The starting design is an 86-residue helical minibinder that rests against an archaeal ArsR family transcriptional regulator.

Starting design: DELEKLLDKLAERLLENGKYSKEQKKEMKEKFDEFEYYMDKAKKGDREASDEMRILAKEIKKIIGNPGLQQLLYEIINLLIIKYLN

Target, possibly one domain of the full protein: MEQKSLLLRLTGDMPLFRIIDFLVENKGMDFTKTDISEGAEISRASLFNCWKELELHGIVKVTRQFGKTKLYTLNSKSLITKRILDLEKALISEALEMASPDLDNNVPVKKGLLLNA

Folding the sequences together gives this model.
Amino acid sequence: MEQKSLLLRLTGDMPLFRIIDFLVENKGMDFTKTDISEGAEISRASLFNCWKELELHGIVKVTRQFGKTKLYTLNSKSLITKRILDLEKALISEALEMASPDLDNNVPVKKGLLLNA
Amino acid sequence: DELEKLLDKLAERLLENGKYSKEQKKEMKEKFDEFEYYMDKAKKGDREASDEMRILAKEIKKIIGNPGLQQLLYEIINLLIIKYLN
């Protein structure tokens, strides 16, 4: 059973960031907007409300087009995407630096704050 | 590379962890070594290598057991795939 990403735990479980997580999790594939709404587990209305922000910040890019239907993937080259991924790296690094791998073994965790749990 | 250092740090902490049996540590080490093999193929443009990386990650996650550490592995691997698939 998967937990929410560290990013979602920091930002809150917001449709915009659910889309980003979905695209990060599935890098190497492209998707229609409908596929994205289903994969991110958000309504099409929520996706529509977010879409201008995703495009504005260059977070998504078109990979293929068939008539009017566009396929999208994460734009890992955009500055905003890079900074979001840098934030996720920082959250991971912080969690590893301060957390013990033995969290479920009764070895005391020095500081639980790193895990945000 | 910072992401590879994070993966190495996670692997080192898991392999030093007294919770895991000698057999579990051996299996984890073999899976991490195999993961690095496919990561090197992904760096060279093998688009299918990312599928093998994800399979190996799932196998390592099963041994880990701890949900927080499983999530860390998952996020590190996803970021590595983004870096090397493009």
């Amino acid at each position: 059973m998967e937990q929410k990403s560290l990013l979602l735990r920091l930002t809150g479980d917001m449709p915009l960031f659910r889309i980003i997580d979905f695209l990060v999790e599935n890098k190497g594939m492209d998707f229609t907007k409908t596929d994205i709404s289903e994969g991110a587990e958000i309504s099409r209305a929520s996706l529509f409300n977010c879409w201008k922000e995703l495009e504005l910040h260059g977070i998504v890019k078109v990979t293929r087009q068939f008539g009017k239907t566009k396929l999208y993937t994460l734009n890992s080259k955009s500055l905003i995407t890079k900074r979001i991924l840098d934030l996720e790296k920082a959250l991971i690094s912080e969690a590893l630096e301060m957390a013990s791998p033995d969290l479920d073994n009764n070895v005391p965790v020095k500081k639980g704050l790193l895990l945000n749990a | 590379d910072e992401l590879e250092k994070l993966l190495d740090k996670l692997a080192e902490r898991l392999l030093e962890n007294g919770k895991y049996s000698k057999e579990q540590k051996k299996e984890m080490k073999e899976k991490f070594d195999e993961f690095e093999y496919y990561m090197d193929k992904a760096k060279k443009g093998d688009r299918e290598a990312s599928d093998e990386m994800r399979i190996l990650a799932k196998e390592i996650k099963k041994i880990i057991g701890n949900p927080g550490l499983q999530q860390l592995l998952y996020e590190i691997i996803n970021l590595l795939i983004i870096k090397y698939l493009n």

The binder's fourth helix supplies most of the interface, laying Leu72, Ile76, Leu79 and Ile82 along a target surface that includes Val24, Leu85, Ile92 and Leu96. Its first helix adds Leu3, Leu6 and Leu10 against the target's Lys89 to Leu96 stretch, and polar contacts line the edges.

All structures and binding outcomes here are computed predictions, with no experimental measurements behind them. Each design alters the baseline, meaning the best binder so far.

## Design 1: K61I and L79F

Can K61I with L79F be regarded as beneficial for engaging the target? No, the pair is predicted to be highly detrimental. Binder Lys61 has no steady target contact, whereas Leu79 nestles against the target's Leu85, Glu88 and Lys89. The variant has no reliable bound arrangement. A rigid phenylalanine ring may fit poorly in that space, but its effect cannot be separated from that of K61I.

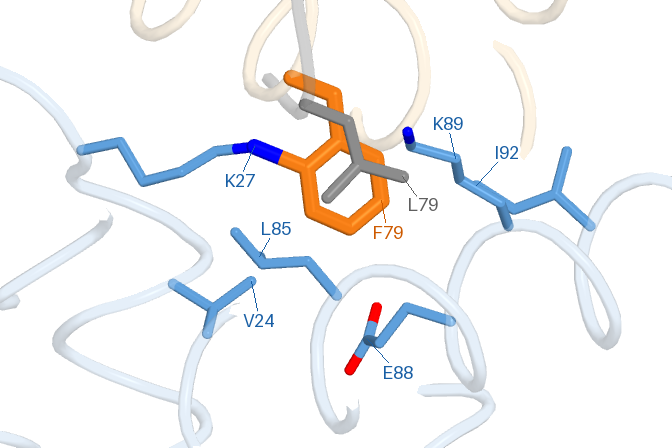
L79F, with the old side chain gray, the new one orange, and target residues including Leu85, Glu88 and Lys89 blue. The close-ups each come from a single predicted structure, whose polar contacts are dashed; the text follows the consensus of the predictions, so the two can differ.

## Design 2: E23K

Is E23K worth making? Not for binding, where little change is expected. The position lies on the binder's second helix, and neither glutamate nor lysine keeps contact with the target, which probably explains why reversing the charge matters so little. The baseline stays.

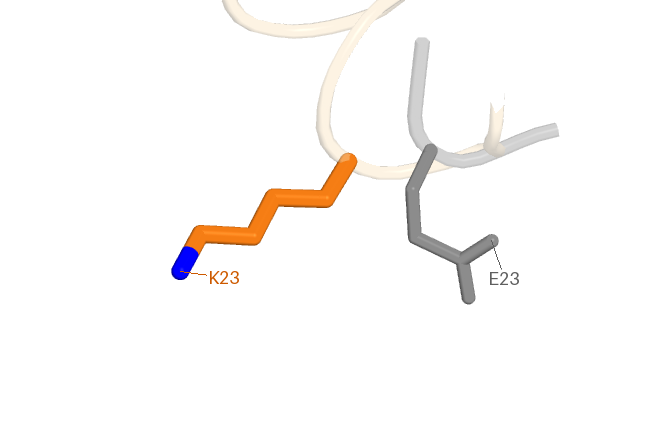
E23K, with no target residue near enough to be drawn.

## Design 3: R13K and L79K

Do R13K and L79K leave binding unchanged? No, predicted binding drops steeply. Binder Arg13, on the first helix, hydrogen-bonds to the backbone of target Leu96 and Ala99 and touches Pro101. With both lysines, the binder cannot be placed with confidence. Putting a charge where Leu79 meets the target's nonpolar Leu85 and positive Lys89 is a plausible cause, though this pair does not isolate it.

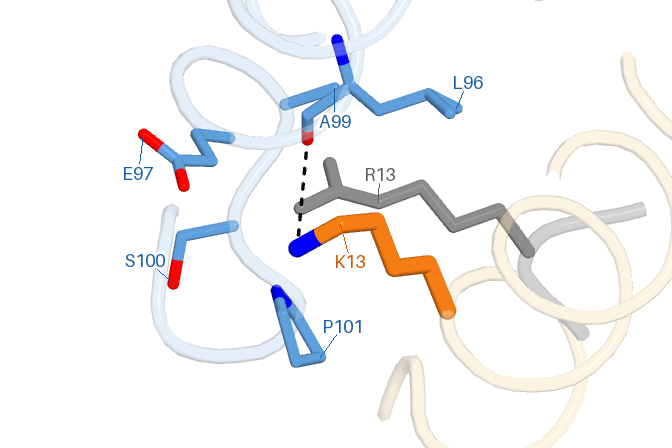
R13K beside target Leu96, Ala99 and Pro101.

## Design 4: R13I

Does R13I improve recognition of the target? Yes, modelled recognition improves. The arginine's hydrogen bonds to the target backbone give way to a nonpolar contact between binder Ile13 and target Ala99. Hydrogen bonds at an interface edge compete with water, so a compact hydrophobic group may serve better here than a long, charged one. R13I joins the baseline.

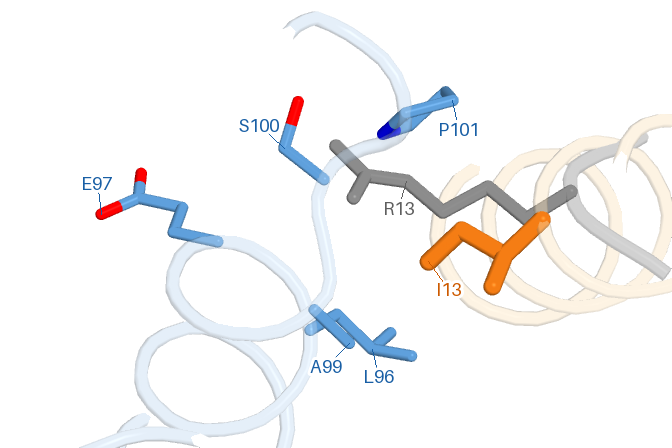
R13I near target Leu96, Ala99, Ser100 and Pro101.

## Design 5: P67A and L69T

Do P67A and L69T sacrifice binding strength? Yes, a large loss is predicted, and no dependable complex emerges. Both sit at the start of the binder's fourth helix, where Pro67 only grazes target Gln3 and Leu69 now has no steady target partner. Those contacts do not explain the loss. Proline often suits a helix's first turn and threonine favors helices less than leucine, so the binder's own structure may suffer.

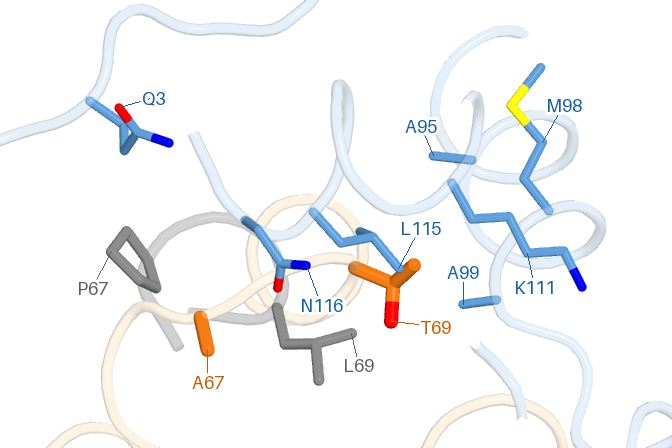
P67A and L69T laid onto the earlier design's pose, near target Gln3, Ala95, Met98 and Ala99.

## Design 6: L6I and E75S

Can L6I with E75S be counted as a benefit? No, the computed effect is strongly detrimental. Binder Leu6 lies against target Ile92, Ser93 and Leu96. Binder Glu75, on the fourth helix, touches target Ser5, Leu6 and Ile92 and hydrogen-bonds to that leucine's backbone, despite sitting near the target's negative Glu88. Isoleucine branches closer to the backbone, and serine is a weak helix former, but without a trustworthy pose the cause remains open.

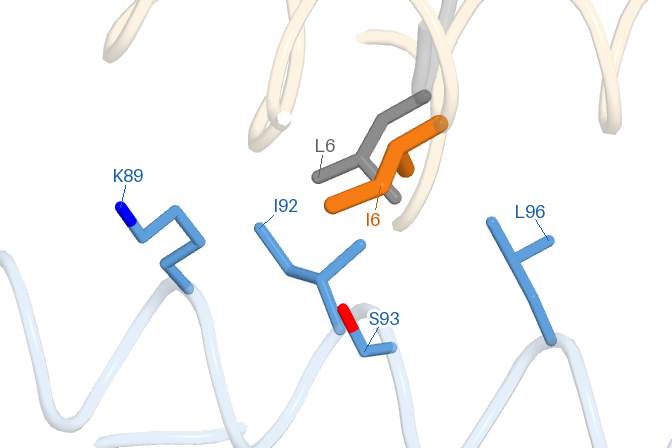
L6I facing target Lys89, Ile92, Ser93 and Leu96.

## Design 7: N66I and N86W

Are N66I and N86W worth making? Probably not; binding is predicted to fall sharply. Binder Asn66, in a loop, only brushes target Asn116, and isoleucine finds no lasting contact. At the binder's tip, Asn86 hydrogen-bonds to target Ser76, while tryptophan has a backbone hydrogen bond there and leans on target Lys27 and Gly28. The contacts offer no clear explanation, but they show that added packing is no guarantee of improvement.

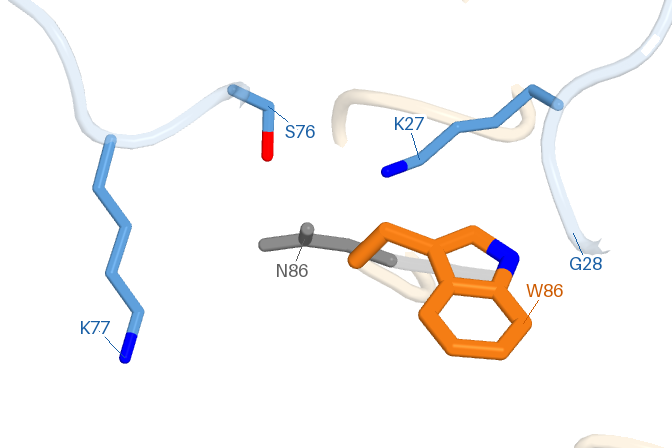
N86W beside target Lys27, Gly28, Ser76 and Lys77.

## Design 8: L6E

Does L6E leave binding as it was? No, modelled binding falls a long way. Binder Glu6 hydrogen-bonds to target Ser93 and still touches Leu96, but gives up the leucine's contact with Ile92. The salt bridge from binder Glu2 to target Lys89 also disappears. The new bond may be too little compensation for holding a charge beside a nonpolar patch while losing touch with Ile92.

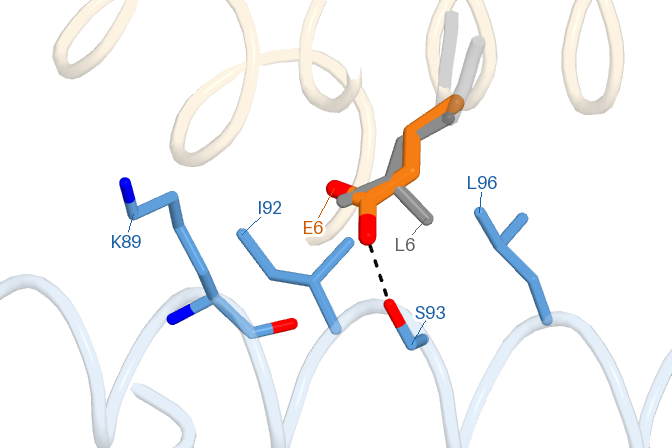
L6E near target Ile92, Ser93 and Leu96.

## Design 9: E75I and N86Q

Do E75I and N86Q confer better recognition? No, predicted recognition is much worse, with no convincing placement on the target. Isoleucine at binder position 75 removes the negative charge near target Glu88, but adds branching and cannot hydrogen-bond through its side chain. Glutamine lengthens the amide that reached target Ser76. Either could contribute, and removing a repulsion is evidently not enough in this pair.

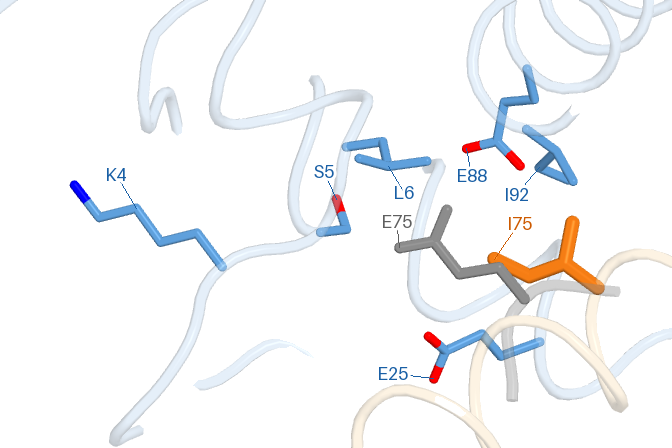
E75I among target Ser5, Leu6, Glu88 and Ile92.

## Design 10: L6D and N86D

Do L6D and N86D cost binding strength? No, predicted strength is roughly preserved. Binder Asp6 retains contact with target Ile92, Ser93 and Leu96 and adds a hydrogen bond to Ser93. Binder Asp86 keeps the bond to target Ser76 and gains a salt bridge with Lys27. Elsewhere, binder Asn78 meets target Glu25, while binder Glu2 loses its salt bridge. Gains and losses may cancel, and neither change is carried forward.

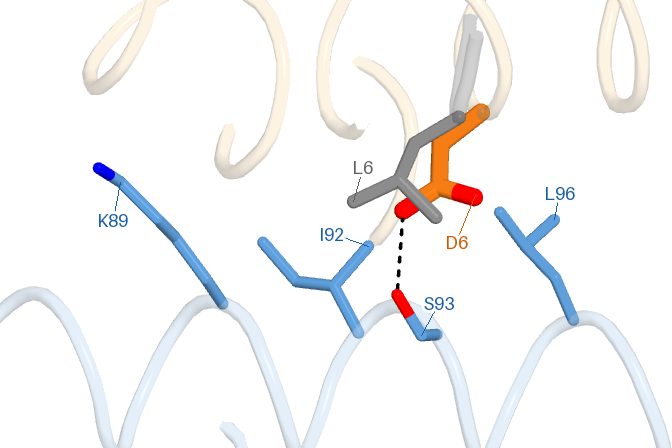
L6D beside target Lys89, Ile92, Ser93 and Leu96.

## Design 11: E75Y and N86W

Can E75Y with N86W be considered helpful for engagement? No, it is expected to be very harmful, and the bound position becomes uncertain. Large aromatic groups replace the binder side chains that hydrogen-bond to target Leu6 and Ser76. Tyrosine may crowd the space by target Ile92, but N86W also appears in another poor design, so neither change can take the blame alone.

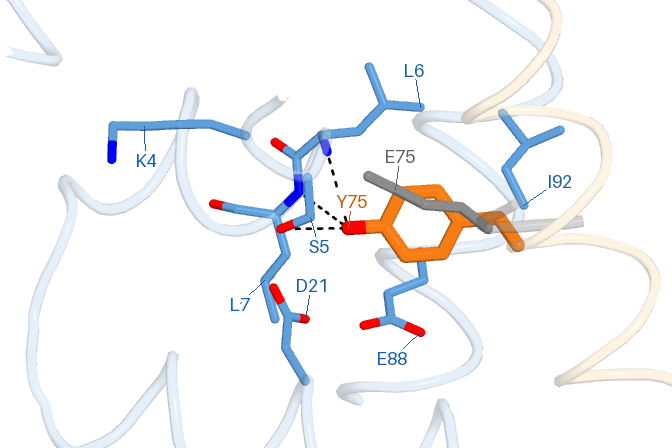
E75Y among target Ser5, Leu6, Asp21, Glu88 and Ile92.

## Design 12: K9H and N78K

Are K9H and N78K worthwhile? Probably not; a marked fall in binding is predicted. On the binder's first helix, His9 touches target Glu97 as well as the Leu96 that lysine reached. On its fourth, Lys78 presses against target Val24 and Glu25, which asparagine only skimmed. The whole binder also shifts, so these extra contacts may come at the expense of the overall fit.

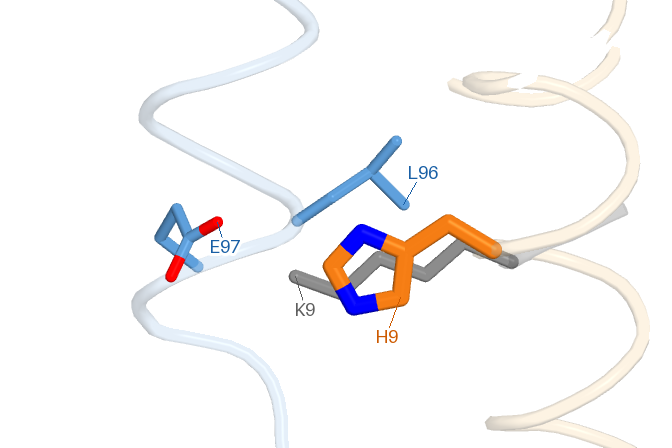
K9H next to target Leu96 and Glu97.

## Design 13: L6M

Does L6M leave binding unchanged? Yes, computed binding is about the same. Binder Met6 keeps the leucine's contacts with target Ile92, Ser93 and Leu96 and also reaches Lys89, while binder Tyr74 loses contact with target Glu25. A flexible nonpolar side chain of similar size seems an adequate substitute with no advantage, and it is not adopted.

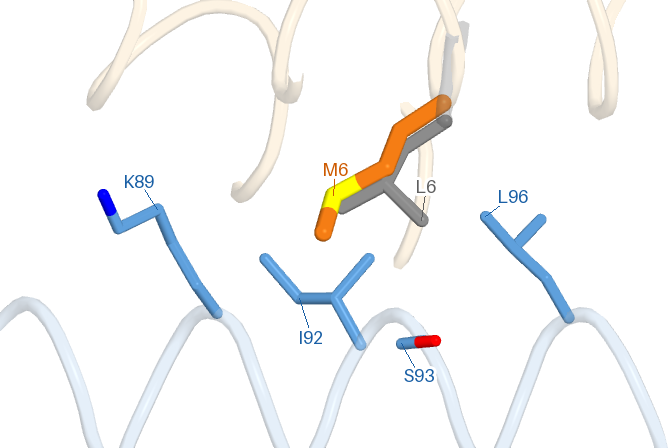
L6M against target Lys89, Ile92, Ser93 and Leu96.

## Design 14: Y74K and E75A

Do Y74K and E75A improve recognition? Yes, it is predicted to improve. On the binder's fourth helix, Lys74 lies against target Glu25 as tyrosine did, and adds a salt bridge to it. Binder Ala75 gives up target Ser5 and Leu6 but keeps Ile92, and no longer holds a negative charge near Glu88. Binder Gln71 gains a hydrogen bond to the backbone of target Gln3. Better charge matching is a likely explanation, with the credit belonging to the pair. Both enter the baseline.

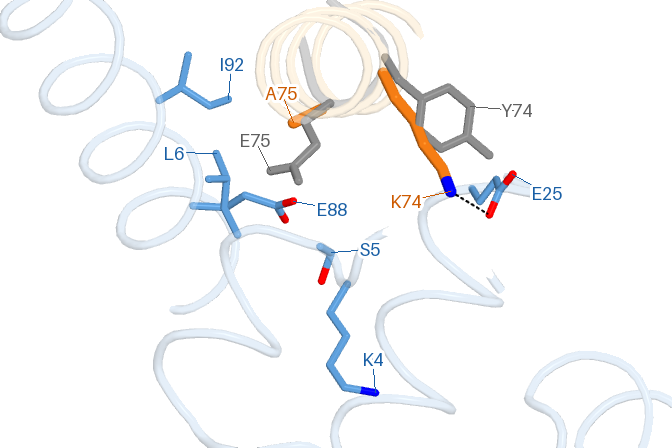
Y74K and E75A near target Leu6, Glu25, Glu88 and Ile92.

## Design 15: Q71S and N78V

Do Q71S and N78V sacrifice strength? Yes, modelled strength drops greatly. Binder Gln71 lies along target Gln3 and Lys4 and bonds to the Gln3 backbone, all of which the shorter serine loses. Binder Val78 touches target Val24 and Glu25, as asparagine does in this baseline. The binder moves, and its Pro67 parts from target Gln3. Loss of a glutamine anchor fits the result, although valine may contribute.

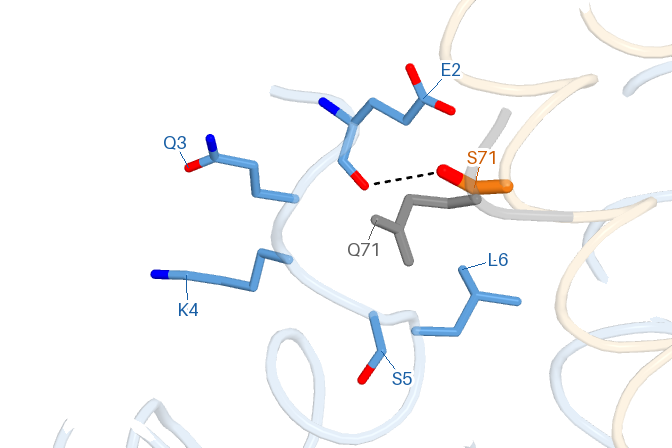
Q71S beside the target stretch from Glu2 to Leu6.

## Design 16: G68Q

Can G68Q be regarded as beneficial? No, it is predicted to be inconsequential. Gly68, early in the binder's fourth helix, makes a backbone hydrogen bond with target Gln3, while glutamine makes only glancing contact. That bond may be dispensable, or offset by glutamine's greater liking for helices. The baseline keeps glycine.

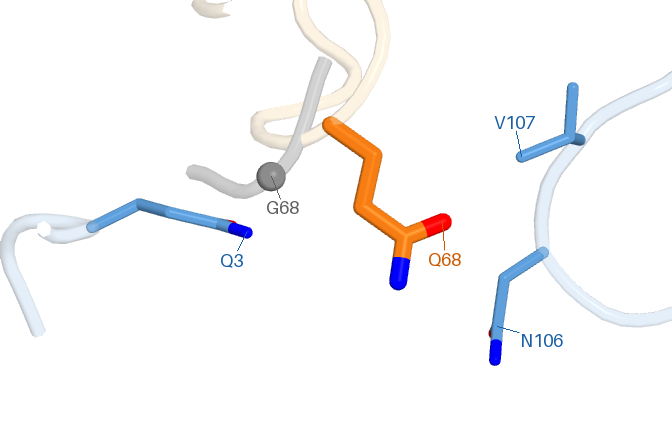
G68Q near target Gln3, Asn106 and Val107.

## Design 17: N86S

Is N86S worth it? Not for binding; essentially no change is expected. Serine at the binder's tip loses the hydrogen bond to target Ser76 and only just reaches Lys27. A neutral hydrogen bond at a chain end probably adds little by itself, and the change is not kept.

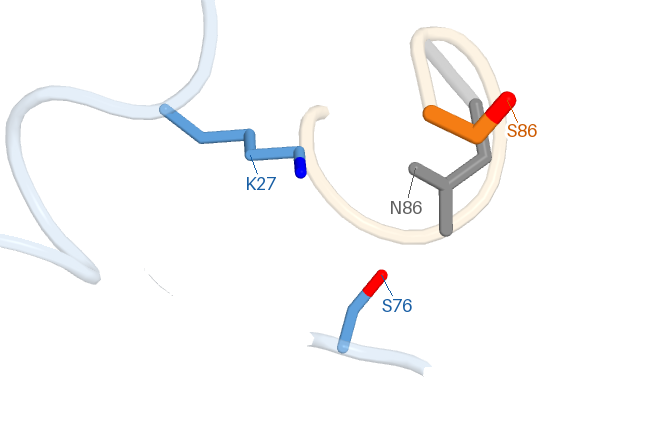
N86S with target Lys27 and Ser76.

## Design 18: E12K and N86D

Do E12K and N86D leave binding where it was? No, predicted binding rises. Binder Asp86 preserves the hydrogen bond to target Ser76 and adds a salt bridge with Lys27. Position 12, on the binder's first helix, has no steady target contact before or after, and neighboring Ile13 loses touch with target Ala99. The salt bridge is the most visible gain, but N86D is never tested alone and Lys12 could act indirectly. Both changes are carried forward.

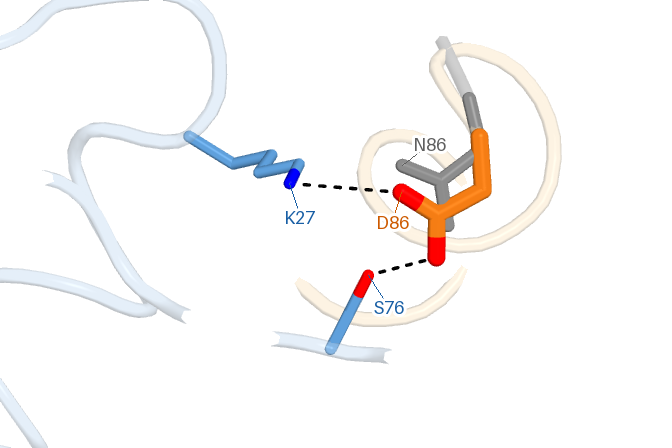
N86D beside target Lys27 and Ser76.

## Design 19: L6S and L72I

Do L6S and L72I confer improved recognition? Yes, computed recognition improves. Binder Ser6 only grazes the target patch that leucine covered, and Ile72, on the fourth helix, keeps target Ala95 and Leu96 but loses Ile92. Binder Ile13, Gln71 and Ala75 gain contacts with target Ala99, Lys4 and Glu88 respectively, while binder Glu2 loses its bridge to target Lys89. The local losses do not explain the gain, though the pair may let other residues settle closer. Both are kept.

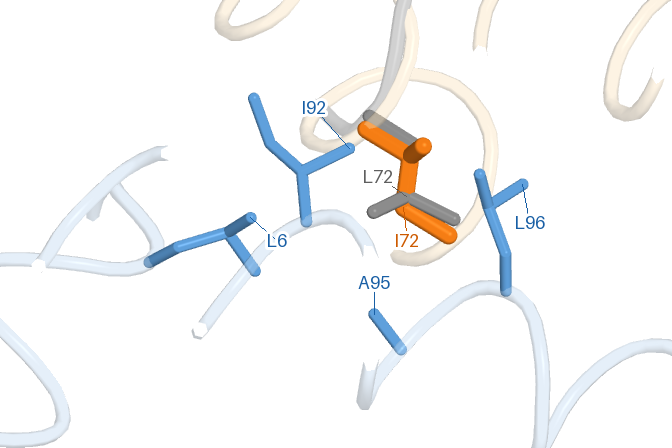
L72I among target Leu6, Ile92, Ala95 and Leu96.

## The resulting binder

Design 19 is the best overall and is predicted to bind far better than the start, with a confidently modelled interface. It carries L6S, E12K, R13I, L72I, Y74K, E75A and N86D.

Final sequence: DELEKSLDKLAKILLENGKYSKEQKKEMKEKFDEFEYYMDKAKKGDREASDEMRILAKEIKKIIGNPGLQQILKAIINLLIIKYLD

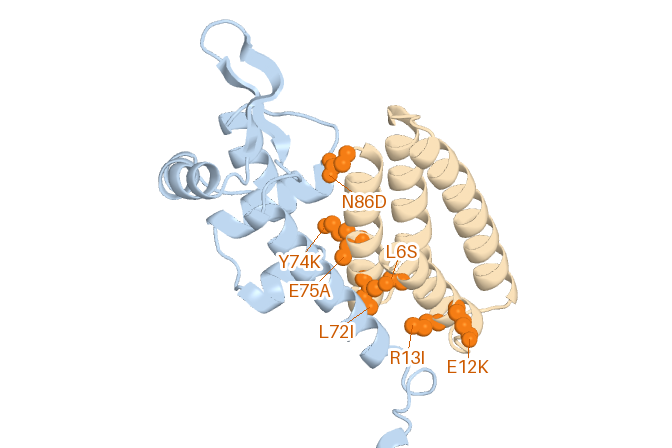
The final complex, with the target pale blue, the binder pale orange, and side chains that differ from the start as orange spheres.

## What this target wants

The predictions favor a nonpolar fourth-helix face, with binder Ile72, Ala75, Ile76, Leu79 and Ile82 covering the target's Val24, Leu85, Ile92, Ala95 and Leu96. Binder Leu3, Leu10 and Ile13 support it from the first helix, and R13I is the only improvement shown in isolation. Binder position 6 need not be large or hydrophobic, since serine does well alongside Ile72.

Around that core, they favor complementary charges: binder Lys74 by target Glu2 and Glu25, and binder Asp86 by target Lys27. The final model also pairs binder Lys9 with target Glu97 and binder Lys61 with target Glu2. The binder's long, polar Arg54 and Gln71 reach the target backbone.

They disfavor glutamate at binder position 6. Paired changes, which are weaker evidence, also argue against phenylalanine or lysine at 79, serine, isoleucine or tyrosine at 75, and tryptophan at 86. The same caution applies to shortening Gln71 or disturbing Lys9, Pro67, Leu69 and Asn78.